Reading an antibody's grip on a BP74 N-terminal domain, one mutant at a time

The target is a BP74 N-terminal domain-containing protein from bacteria, and the binder is an antibody Fv, a VH and VL pair numbered sequentially along each chain.

Target sequence: MHRPNAPAFFAMTDTDGQPRFIIRIDRVETIEHARNILAGTEKQRIHVRGTIVKRPADYNPGWRYHLHPDSIEFFELSMEVCDAAIQYVEDHLEEVGGSTLPGCYWCPWSSRLVAEVTDEIET

Starting binder: VH: QVQLVQSGAEVKKPGSSVKVSCKASGGIFSIYGLSWVRQAPGQGLEWMGGISIELDLTNYAQKFQGRVTITADESSAYMELSSLRSEDTAVYYCATGDPDIDDPVRAYWGQGTLVTVSS VL: DIQMTQSPSTLSASVGDRVTITCRASQNVSSYFAWYQQKPGKAPNLLIYKVSTLYTGVPSRFSGSGSGTEFTLTISSLQPDDLATYYCQQRVALTTFGQGTKVEVK

Modelled complex:
């Protein structure tokens, strides 16, 4: 019996330990990288980036937006050009894609993966 | 250790353009990128924009949108400001982060480039 | 844009004095907050990041505190070398700086 390389789901927070924001990752190598971050064996490329989708996702309750699963990657160094707090994006979502986060690219450098939540979501 | 060295002072006429360079050495410039901050005489610091080399992405403060262009090559960044006015007289700084700290703040700064706009 | 307002604009104090500079944000900036020092004729230097963490080489007489919209830089015992202008910075969205606080040593 083998489970397919099913999506995995991870929680991230920002510098203050809040809020909790759920991302979906479909690619096996990216899932493995995320698990290495949580295990502490990956210490360099630990920050999440991706493209904002300006509509809710069912796995990310409480937010009016989510990250496009296919766009998710990890990066090492901060780039103030696409950095914004999770709550700030929520509060200014109408402006995202204009001068705020052009192209809807988002690199929340202050964010940290804190847990895998795949089992919580698959209910 | 990262060092940022900027091009020399310039005197420009209103309506022209200026391009200031910033050469990085001793660091991981190609991953980190740079931001540009200016300071008019007797005034505070004003962020103009920045570039991420890793993401090949630029972003600009609303005030400068349409007049500023930031570019980079393997070891240098460039800031070009067009349609110069006397209010653009300022010292222009490039700045970057410290890869050894877990925060995107600007730890390394160039020496500054004075641009004077006068007729 | 998030506006950062410092007070006072200028202060004058004696060597050994405790100096306090405040910075108020127009919106909650959480802990996405830093202080810079700029000595006359020099580029700015990073002083404190994440509200209260001293950057490498910064003397322990400097400390930062606050959260949300109100932040404080404290110099516990002012030294002649602390003659500078101090700037706060938010980075919750892009970045903006405060207008600066000039510290003069009597």
């Amino acid at each position: 019996m083998h489970r397919p390389n099913a999506p995995a789901f991870f929680a991230m927070t920002d510098t203050d330990g809040q809020p909790r924001f759920i991302i979906r990752i479909d690619r096996v190598e990216t899932i493995e990288h995320a698990r290495n971050i949580l295990a502490g064996t990956e210490k360099q490329r630990i920050h999440v980036r991706g493209t904002i989708v300006k509509r809710p996702a069912d796995y990310n309750p409480g937010w009016r937006y989510h990250l496009h699963p296919d766009s998710i990657e990890f990066f090492e160094l901060s780039m103030e050009v696409c950095d914004a707090a999770i709550q700030y994006v929520e509060d200014h979502l109408e402006e995202v894609g204009g001068s705020t986060l052009p192209g809807c690219y988002w690199c929340p450098w202050s964010s940290r993966l804190v847990a895998e939540v795949t089992d919580e979501i698959e209910t | 250790q990262v060092q940022l060295v900027q091009s020399g002072a310039e005197v420009k006429k209103p309506g022209s353009s200026v391009k200031v360079s910033c050469k990085a050495s001793g660091g991981i410039f190609s991953i980190y990128g740079l931001s540009w901050v200016r300071q008019a005489p007797g005034q505070g610091l004003e962020w103009m924009g920045g570039i991420s080399i890793e993401l090949d992405l630029t972003n600009y403060a609303q005030k400068f949108q349409g007049r500023v262009t930031i570019t980079a090559d393997e070891s240098s960044a460039y800031m070009e400001l067009s349609s110069l006015r006397s209010e653009d007289t300022a010292v222009y700084y490039c700045a970057t982060g410290d890869p050894d700290i877990d925060d995107p703040v600007r730890a390394y700064w160039g020496q500054g480039t004075l641009v004077t706009v006068s007729s | 844009d998030i506006q950062m307002t410092q007070s006072p604009s200028t202060l004058s104090a004696s060597v050994g004095d405790r100096v306090t500079i405040t910075c108020r944000a127009s919106q909650n900036v959480s802990s996405y907050f830093a202080w810079y020092q700029q000595k006359p004729g020099k580029a700015p230097n990073l002083l404190i990041y994440k509200v209260s963490t001293l950057y490498t080489g910064v003397p322990s007489r400097f400390s930062g505190s606050g959260s949300g919209t109100e932040f404080t830089l404290t110099i516990s015992s002012l030294q002649p070398d602390d003659l500078a202008t101090y700037y706060c910075q938010q980075r919750v969205a892009l970045t903006t700086f405060g207008q600066g606080t000039k510290v003069e040593v009597k």

The structures here are computer models, and every verdict on binding comes from a computed judgment of the modelled interface, not from a measurement.

Is the mutant with tyrosine in place of VH Arg106 and proline in place of VL Arg91 worth synthesizing if the goal is tighter binding? No, it is predicted to bind worse than the starting design, which stays the working design. Arg106, in CDR-H3, forms a salt bridge with the target's Glu80 and rests against it; Tyr106 only grazes Glu80 and Met79. Arg91, in CDR-L3, pairs with the target's Asp83 and hydrogen-bonds to Ser110, while Pro91 offers only packing against Trp109. VL Tyr32 also loses its hold on Asp14. A plausible reason is that two positive charges leave a surface offering acidic partners, though the mutant can't say which loss matters more.

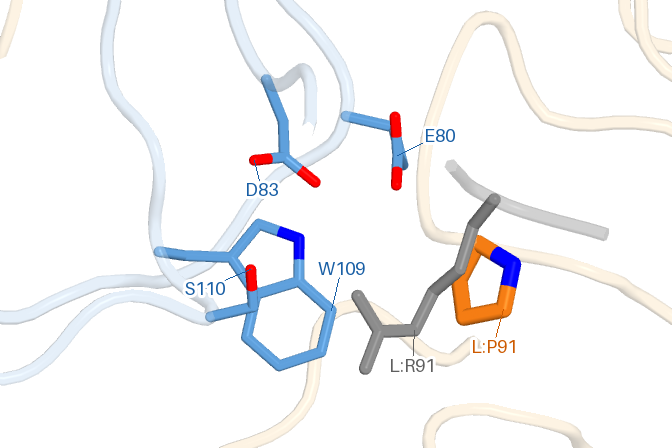
Close-up of proline in place of VL Arg91, with the old side chain in gray, the new one in orange, and the target's Glu80, Asp83, Trp109 and Ser110 in blue. Each close-up shows one of several predicted models, with close polar atoms joined by dashes; the text follows the consensus of the predictions, so the two can differ.

Would you keep or drop the mutant with histidine in place of VL Tyr32? Either way: predicted binding doesn't shift, and the working design stays as it was. Tyr32 sits in CDR-L1, where it hydrogen-bonds to the target's Asp14 and packs against Asp14, Thr15, Ala85 and Ser110. His32 gives up that broad packing but hydrogen-bonds to both Asp14 and Ser110. Histidine is also a polar aromatic, so the extra hydrogen bond may offset the lost packing.

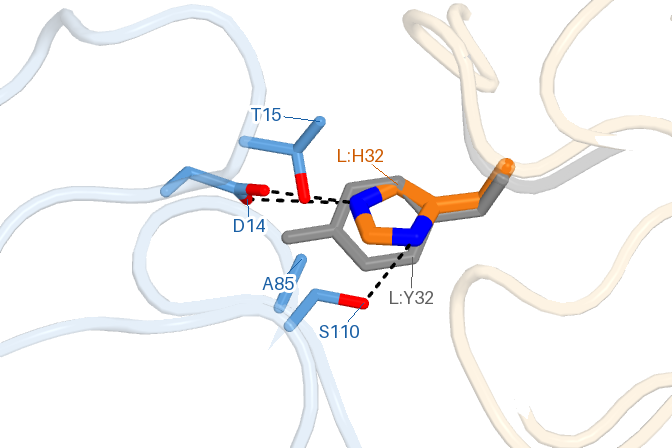
Close-up of histidine in place of VL Tyr32, with the target's Asp14, Thr15, Ala85 and Ser110.

Does putting lysine in place of VH Ser35 and aspartate in place of VH Gly50 disrupt the binder's association with the target? Yes, badly: the mutant is predicted to bind far worse, and neither substitution is carried forward. In the working design, Ser35 in CDR-H1 hydrogen-bonds to the target's Glu80, and Gly50 in CDR-H2 lightly touches Val81. For the mutant, the model settles on no trustworthy placement against the target, so there are no new contacts to interpret. Both substitutions swap a small, uncharged residue for a larger, charged one, which may be more than this part of the interface can accommodate. The two arrive together, so the blame can't be divided.

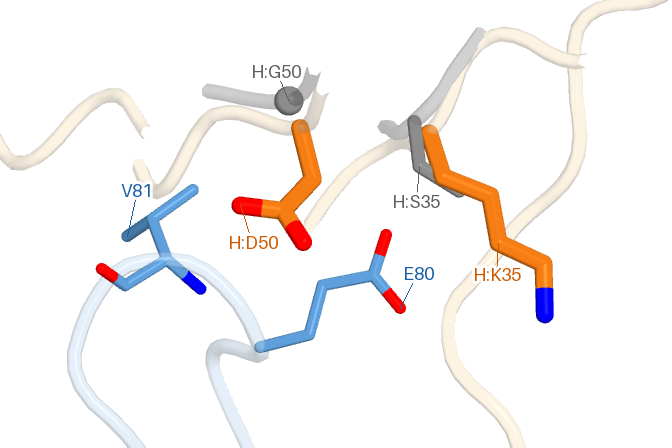
Close-up of lysine in place of VH Ser35 and aspartate in place of VH Gly50, the mutant laid onto the earlier design's pose, with the target's Glu80 and Val81.

Would you be so kind as to tell me whether the mutant with asparagine in place of VH Asp102 and threonine in place of VL Leu94 binds more tightly or more loosely than the working design? Neither; it is predicted to bind about as well, and the working design is unchanged. Asp102, in CDR-H3, makes a salt bridge with the target's Arg112. Uncharged Asn102 can't, and it only brushes His47 and Trp109. In CDR-L3, Leu94 has light contact with Glu80, Val81 and Asp83, and Thr94 has no lasting contact at all. Elsewhere, VH Ser52 gains packing on Val81 while VH Asn59 loses its packing on Pro102. The contacts don't make clear why losing a salt bridge costs so little here.

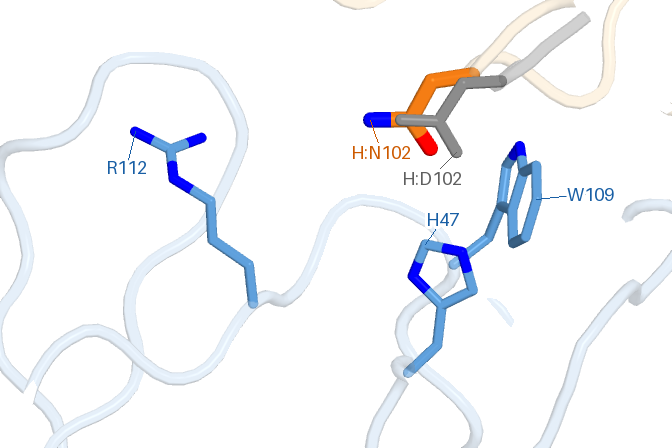
Close-up of asparagine in place of VH Asp102, with the target's His47, Trp109 and Arg112.

Would you be able to tell me whether asparagine in place of VH Arg106 damages the interface? No, binding likely holds: the prediction is about level with the working design, which remains the reference. This substitution comes alone, so it tests the Arg106 salt bridge to the target's Glu80 directly. Asn106 keeps only slight contact with Glu80 and Met79, and the VL Arg91 salt bridge to Asp83 disappears as well. In return, VH Asp102 gains a hydrogen bond to His47, and VL Leu94 gains a backbone-to-backbone hydrogen bond with Asp83. Those new polar contacts may make up for the lost charge pairs.

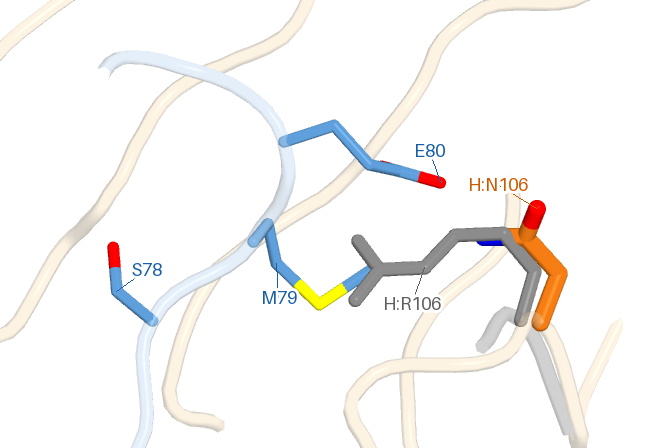
Close-up of asparagine in place of VH Arg106, with the target's Ser78, Met79 and Glu80.

Is the mutant with leucine in place of VH Phe29 worth synthesizing for tighter binding? Probably not; predicted binding looks unchanged, and the working design stands. Position 29 lies in CDR-H1, but neither phenylalanine nor leucine makes a steady contact with the target. A swap between two greasy side chains that don't reach the partner would be expected to matter little. The changes appear in VL instead: Tyr32 gains a hydrogen bond to Ser110 but loses its packing on Asp14, and Lys50 comes to rest on Trp109.

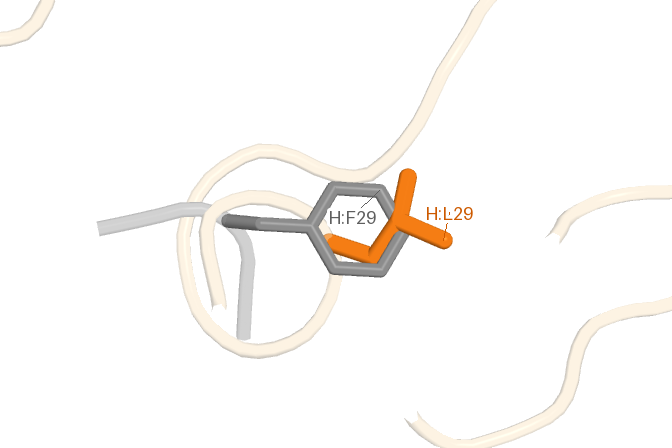
Close-up of leucine in place of VH Phe29, with no target residue close enough to be drawn.

Would you keep or drop the mutant with tryptophan in place of VH Glu54 and alanine in place of VH Pro104? Drop it; binding is predicted to suffer, and the working design carries on without either substitution. Glu54, in CDR-H2, lightly touches the target's Phe75, Glu76 and Leu77, whereas Trp54 finds no steady partner. Pro104, in CDR-H3, packs against Trp109, and the smaller Ala104 only skims Trp109, Ser78 and Asp83. VH Leu55 does gain packing on Tyr105. Less surface against Trp109 is a reasonable suspect, but the paired substitutions leave it unproven.

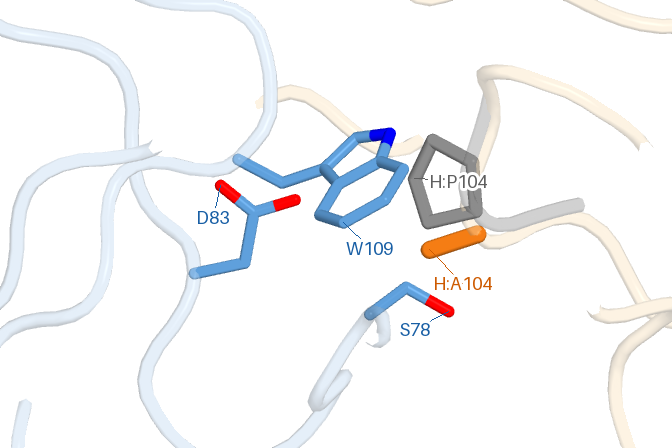
Close-up of alanine in place of VH Pro104, with the target's Ser78, Asp83 and Trp109.

Does putting proline in place of VH Ser35 and asparagine in place of VL Ser30 disrupt association with the target? No, association is predicted to improve, and the mutant becomes the working design with both substitutions. Ser35 gives up its hydrogen bond to the target's Glu80, while Pro35 packs against Glu80 and Met79. In CDR-L1, Ser30 has no steady contact, but Asn30 hydrogen-bonds to Asp16. Further packing appears from VH Ser52 on Val81, VH Leu55 on Phe75 and VL Leu94 on Glu80. A compact, nonpolar residue at 35 and a polar one at 30 each plausibly suit their neighbors, though the gain belongs to the pair.

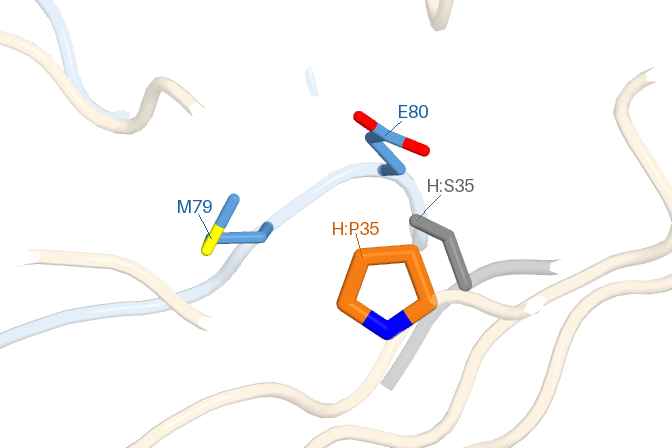
Close-up of proline in place of VH Ser35, with the target's Met79 and Glu80.

Would you be so kind as to tell me whether the mutant with serine in place of VH Gly50 and asparagine in place of VH Asp102 binds more tightly or more loosely than this new working design? More loosely, according to the prediction, so neither substitution is kept. Ser50 touches the target's Glu80 and Val81 as lightly as Gly50 does. Asp102 loses its salt bridge with Arg112 and its packing on Trp109, leaving Asn102 with a glancing contact. VH Glu54 also loses its packing on Phe75 and its hydrogen bond to the backbone of Glu76, and Pro35 loses Met79. Leu55 and Pro104 pick up some packing, on Met79 and Tyr105 and on Ser78 respectively. The missing charge pair may contribute, but Asn102 caused no predicted loss in its earlier pairing, so it is not a full explanation.

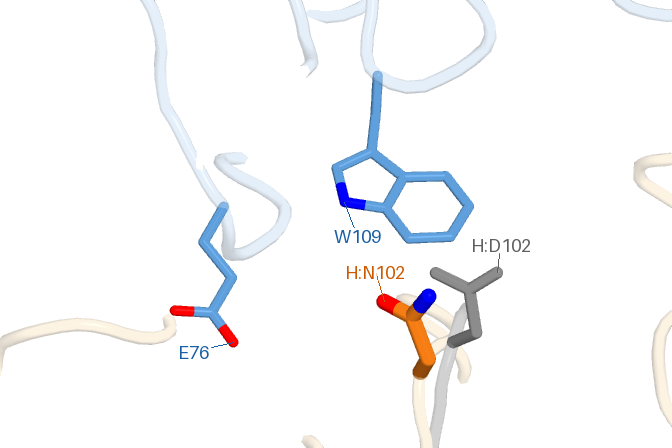
Close-up of asparagine in place of VH Asp102, the old binder laid onto the new pose, with the target's Glu76 and Trp109.

Would you be able to tell me whether valine in place of VH Ile51 together with lysine in place of VH Gly97 damages the interface? No, it likely benefits binding, and both substitutions join the working design. Val51, in CDR-H2, keeps the same light touch on the target's Val81 that Ile51 had. The visible change is in CDR-H3, where Gly97 merely brushes Met79 but Lys97 packs against Leu77, Met79 and Trp109. VL Arg91 also gains a hydrogen bond to Ser110. Lysine's long side chain gives position 97 something to reach with, which probably helps, although the two substitutions are not separated.

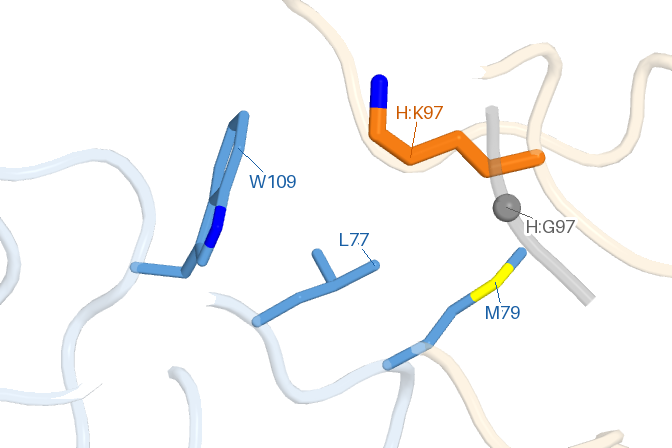
Close-up of lysine in place of VH Gly97, with the target's Leu77, Met79 and Trp109.

Is the mutant with glycine in place of VH Ile31 and glutamine in place of VH Leu57 worth synthesizing for tighter binding? Probably not; predicted binding is about the same, and the working design keeps Ile31 and Leu57. Ile31, in CDR-H1, packs on the target's Glu76 and Leu77, while Gly31 has only a faint contact with Leu77. Leu57, in CDR-H2, packs on Val81 and Tyr105, and Gln57 holds on to Tyr105 alone. Less nonpolar contact would ordinarily be expected to cost something, and the contacts don't show what compensates.

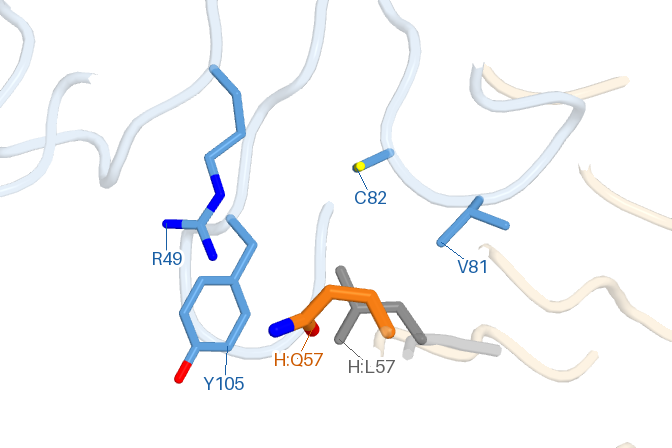
Close-up of glutamine in place of VH Leu57, with the target's Arg49, Val81, Cys82 and Tyr105.

Would you keep or drop the mutant with phenylalanine in place of VH Thr96 and threonine in place of VL Tyr32? Drop it; binding is predicted to be far worse, and the working design is untouched. Thr96, in CDR-H3, lightly touches the target's Met79, and Phe96 has no steady contact. Tyr32 packs on Asp14, Thr15 and Ser110, while Thr32 just reaches Ser110. The VL Arg91 hydrogen bond to Ser110 goes too. Threonine is small and has no aromatic ring, so it can't cover the same surface, but the bulky Phe96 may share the blame.

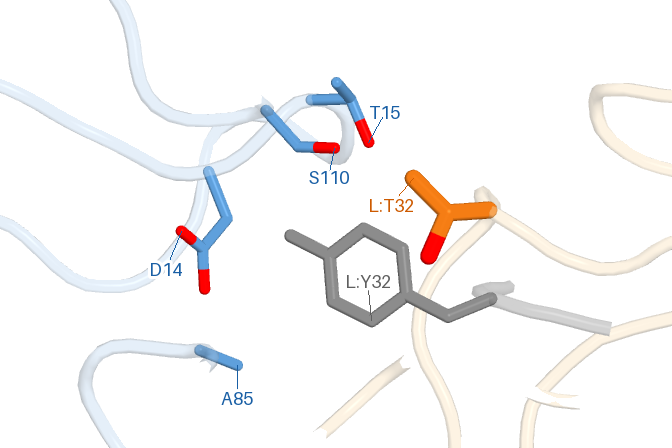
Close-up of threonine in place of VL Tyr32, with the target's Asp14, Thr15, Ala85 and Ser110.

Does putting tyrosine in place of VH Lys97 and glycine in place of VL Ser31 disrupt association with the target? No, association is predicted to be unaffected, and the working design keeps Lys97 and Ser31. Lys97 packs on the target's Leu77, Met79 and Trp109. Tyr97 packs on Leu77 and Ser78 and hydrogen-bonds to the backbone of Ser78, while VH Ile31 loses its packing on Glu76. Neither Ser31 nor Gly31 in CDR-L1 makes a steady contact. Tyrosine is also large enough to reach the target, which may be why the exchange comes out even.

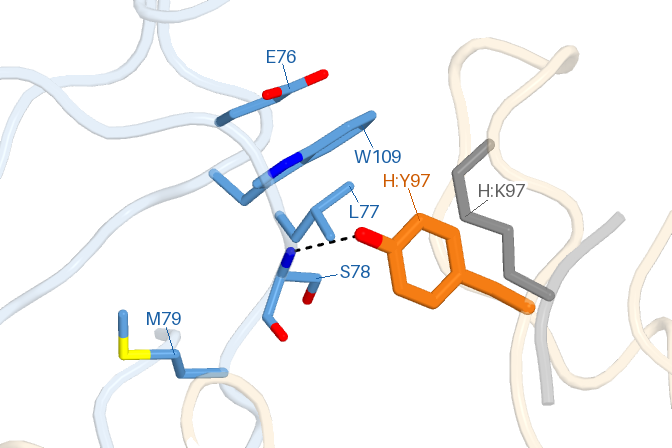
Close-up of tyrosine in place of VH Lys97, with the target's Glu76, Leu77, Ser78, Met79 and Trp109.

Would you be so kind as to tell me whether the mutant with tyrosine in place of VH Thr58 binds more tightly or more loosely than the working design? More tightly, by prediction, and Tyr58 is carried forward. The substitution is alone, so the gain is its own, yet position 58 in CDR-H2 shows little direct change: Thr58 brushes the target's Val81, and Tyr58 brushes Val81 and Pro102. More happens nearby. VH Glu54 forms a salt bridge with Arg49, and Ser52 and Leu55 pack on Met79, while Ile31 loses Glu76 and Pro35 loses its packing on Met79 and Glu80. The new charge pair may account for part of the gain.

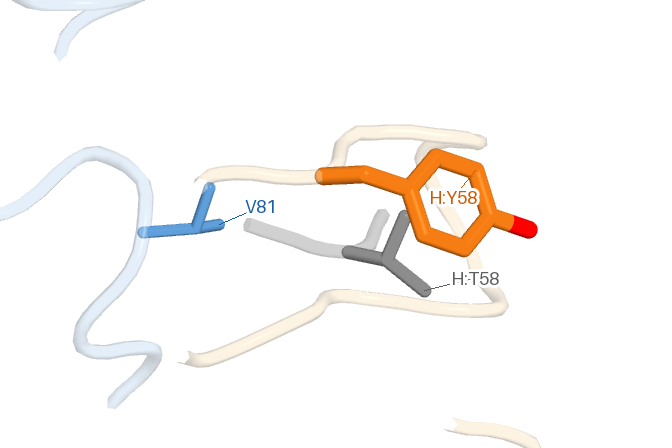
Close-up of tyrosine in place of VH Thr58, with the target's Val81.

That mutant is the best design overall, predicted to bind far better than the start. It carries Pro35, Val51, Tyr58 and Lys97 in VH, and Asn30 in VL.

Final binder: VH: QVQLVQSGAEVKKPGSSVKVSCKASGGIFSIYGLPWVRQAPGQGLEWMGGVSIELDLYNYAQKFQGRVTITADESSAYMELSSLRSEDTAVYYCATKDPDIDDPVRAYWGQGTLVTVSS VL: DIQMTQSPSTLSASVGDRVTITCRASQNVNSYFAWYQQKPGKAPNLLIYKVSTLYTGVPSRFSGSGSGTEFTLTISSLQPDDLATYYCQQRVALTTFGQGTKVEVK

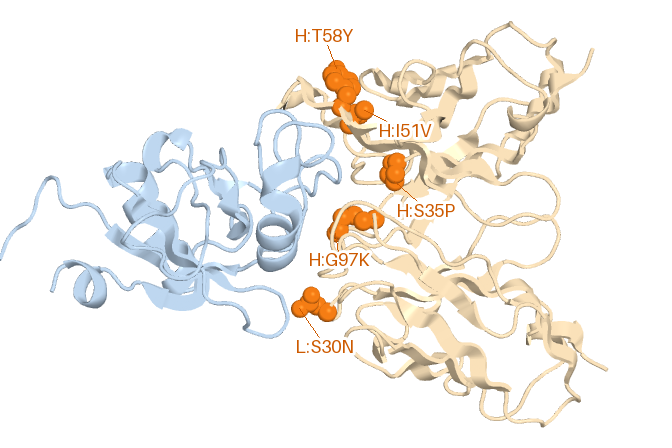
The whole final complex, with the target in pale blue, the binder in pale orange, and the side chains that differ from the start as orange spheres.

What does this target want from a binder? In the final model, CDR-H2 supplies much of the VH contact. Leu55 and Leu57 pack against Met79, Val81, Cys82 and Tyr105, so the predictions favor nonpolar side chains there, though Gln57 is tolerated alongside Gly31. Glu54 pairs with Arg49, which favors an acid at 54. Tyrosine at 58 is the best-supported single choice, even if its own contacts are slight.

In CDR-H3, position 97 favors a side chain long enough to reach the target: lysine accompanies a gain, and tyrosine does about as well. Pro104 packs on Ser78 and Trp109 and looks worth keeping. Asp102 and Arg106 form salt bridges with Arg112 and Glu80, but neither is strictly required: Asn106 alone holds level, and Asn102 does so in one pairing but not in another.

On the VL side, Tyr32 covers Asp14, Ala85 and Ser110. The predictions favor an aromatic, polar residue there, since histidine holds level and threonine appears in a much weaker mutant. Arg91 hydrogen-bonds to Ser110, Val92 and Ala93 sit against Tyr88, and Leu94 and Thr95 meet Glu80.

What to avoid is less certain, because most of the losses come from paired substitutions. The predictions advise against lysine at VH 35, where proline fares better, and against casual changes to Gly50, since both mutants altered there decline. Losing both arginines, at VH 106 and VL 91, also looks unwise, as does trading Glu54 and Pro104 together for tryptophan and alanine.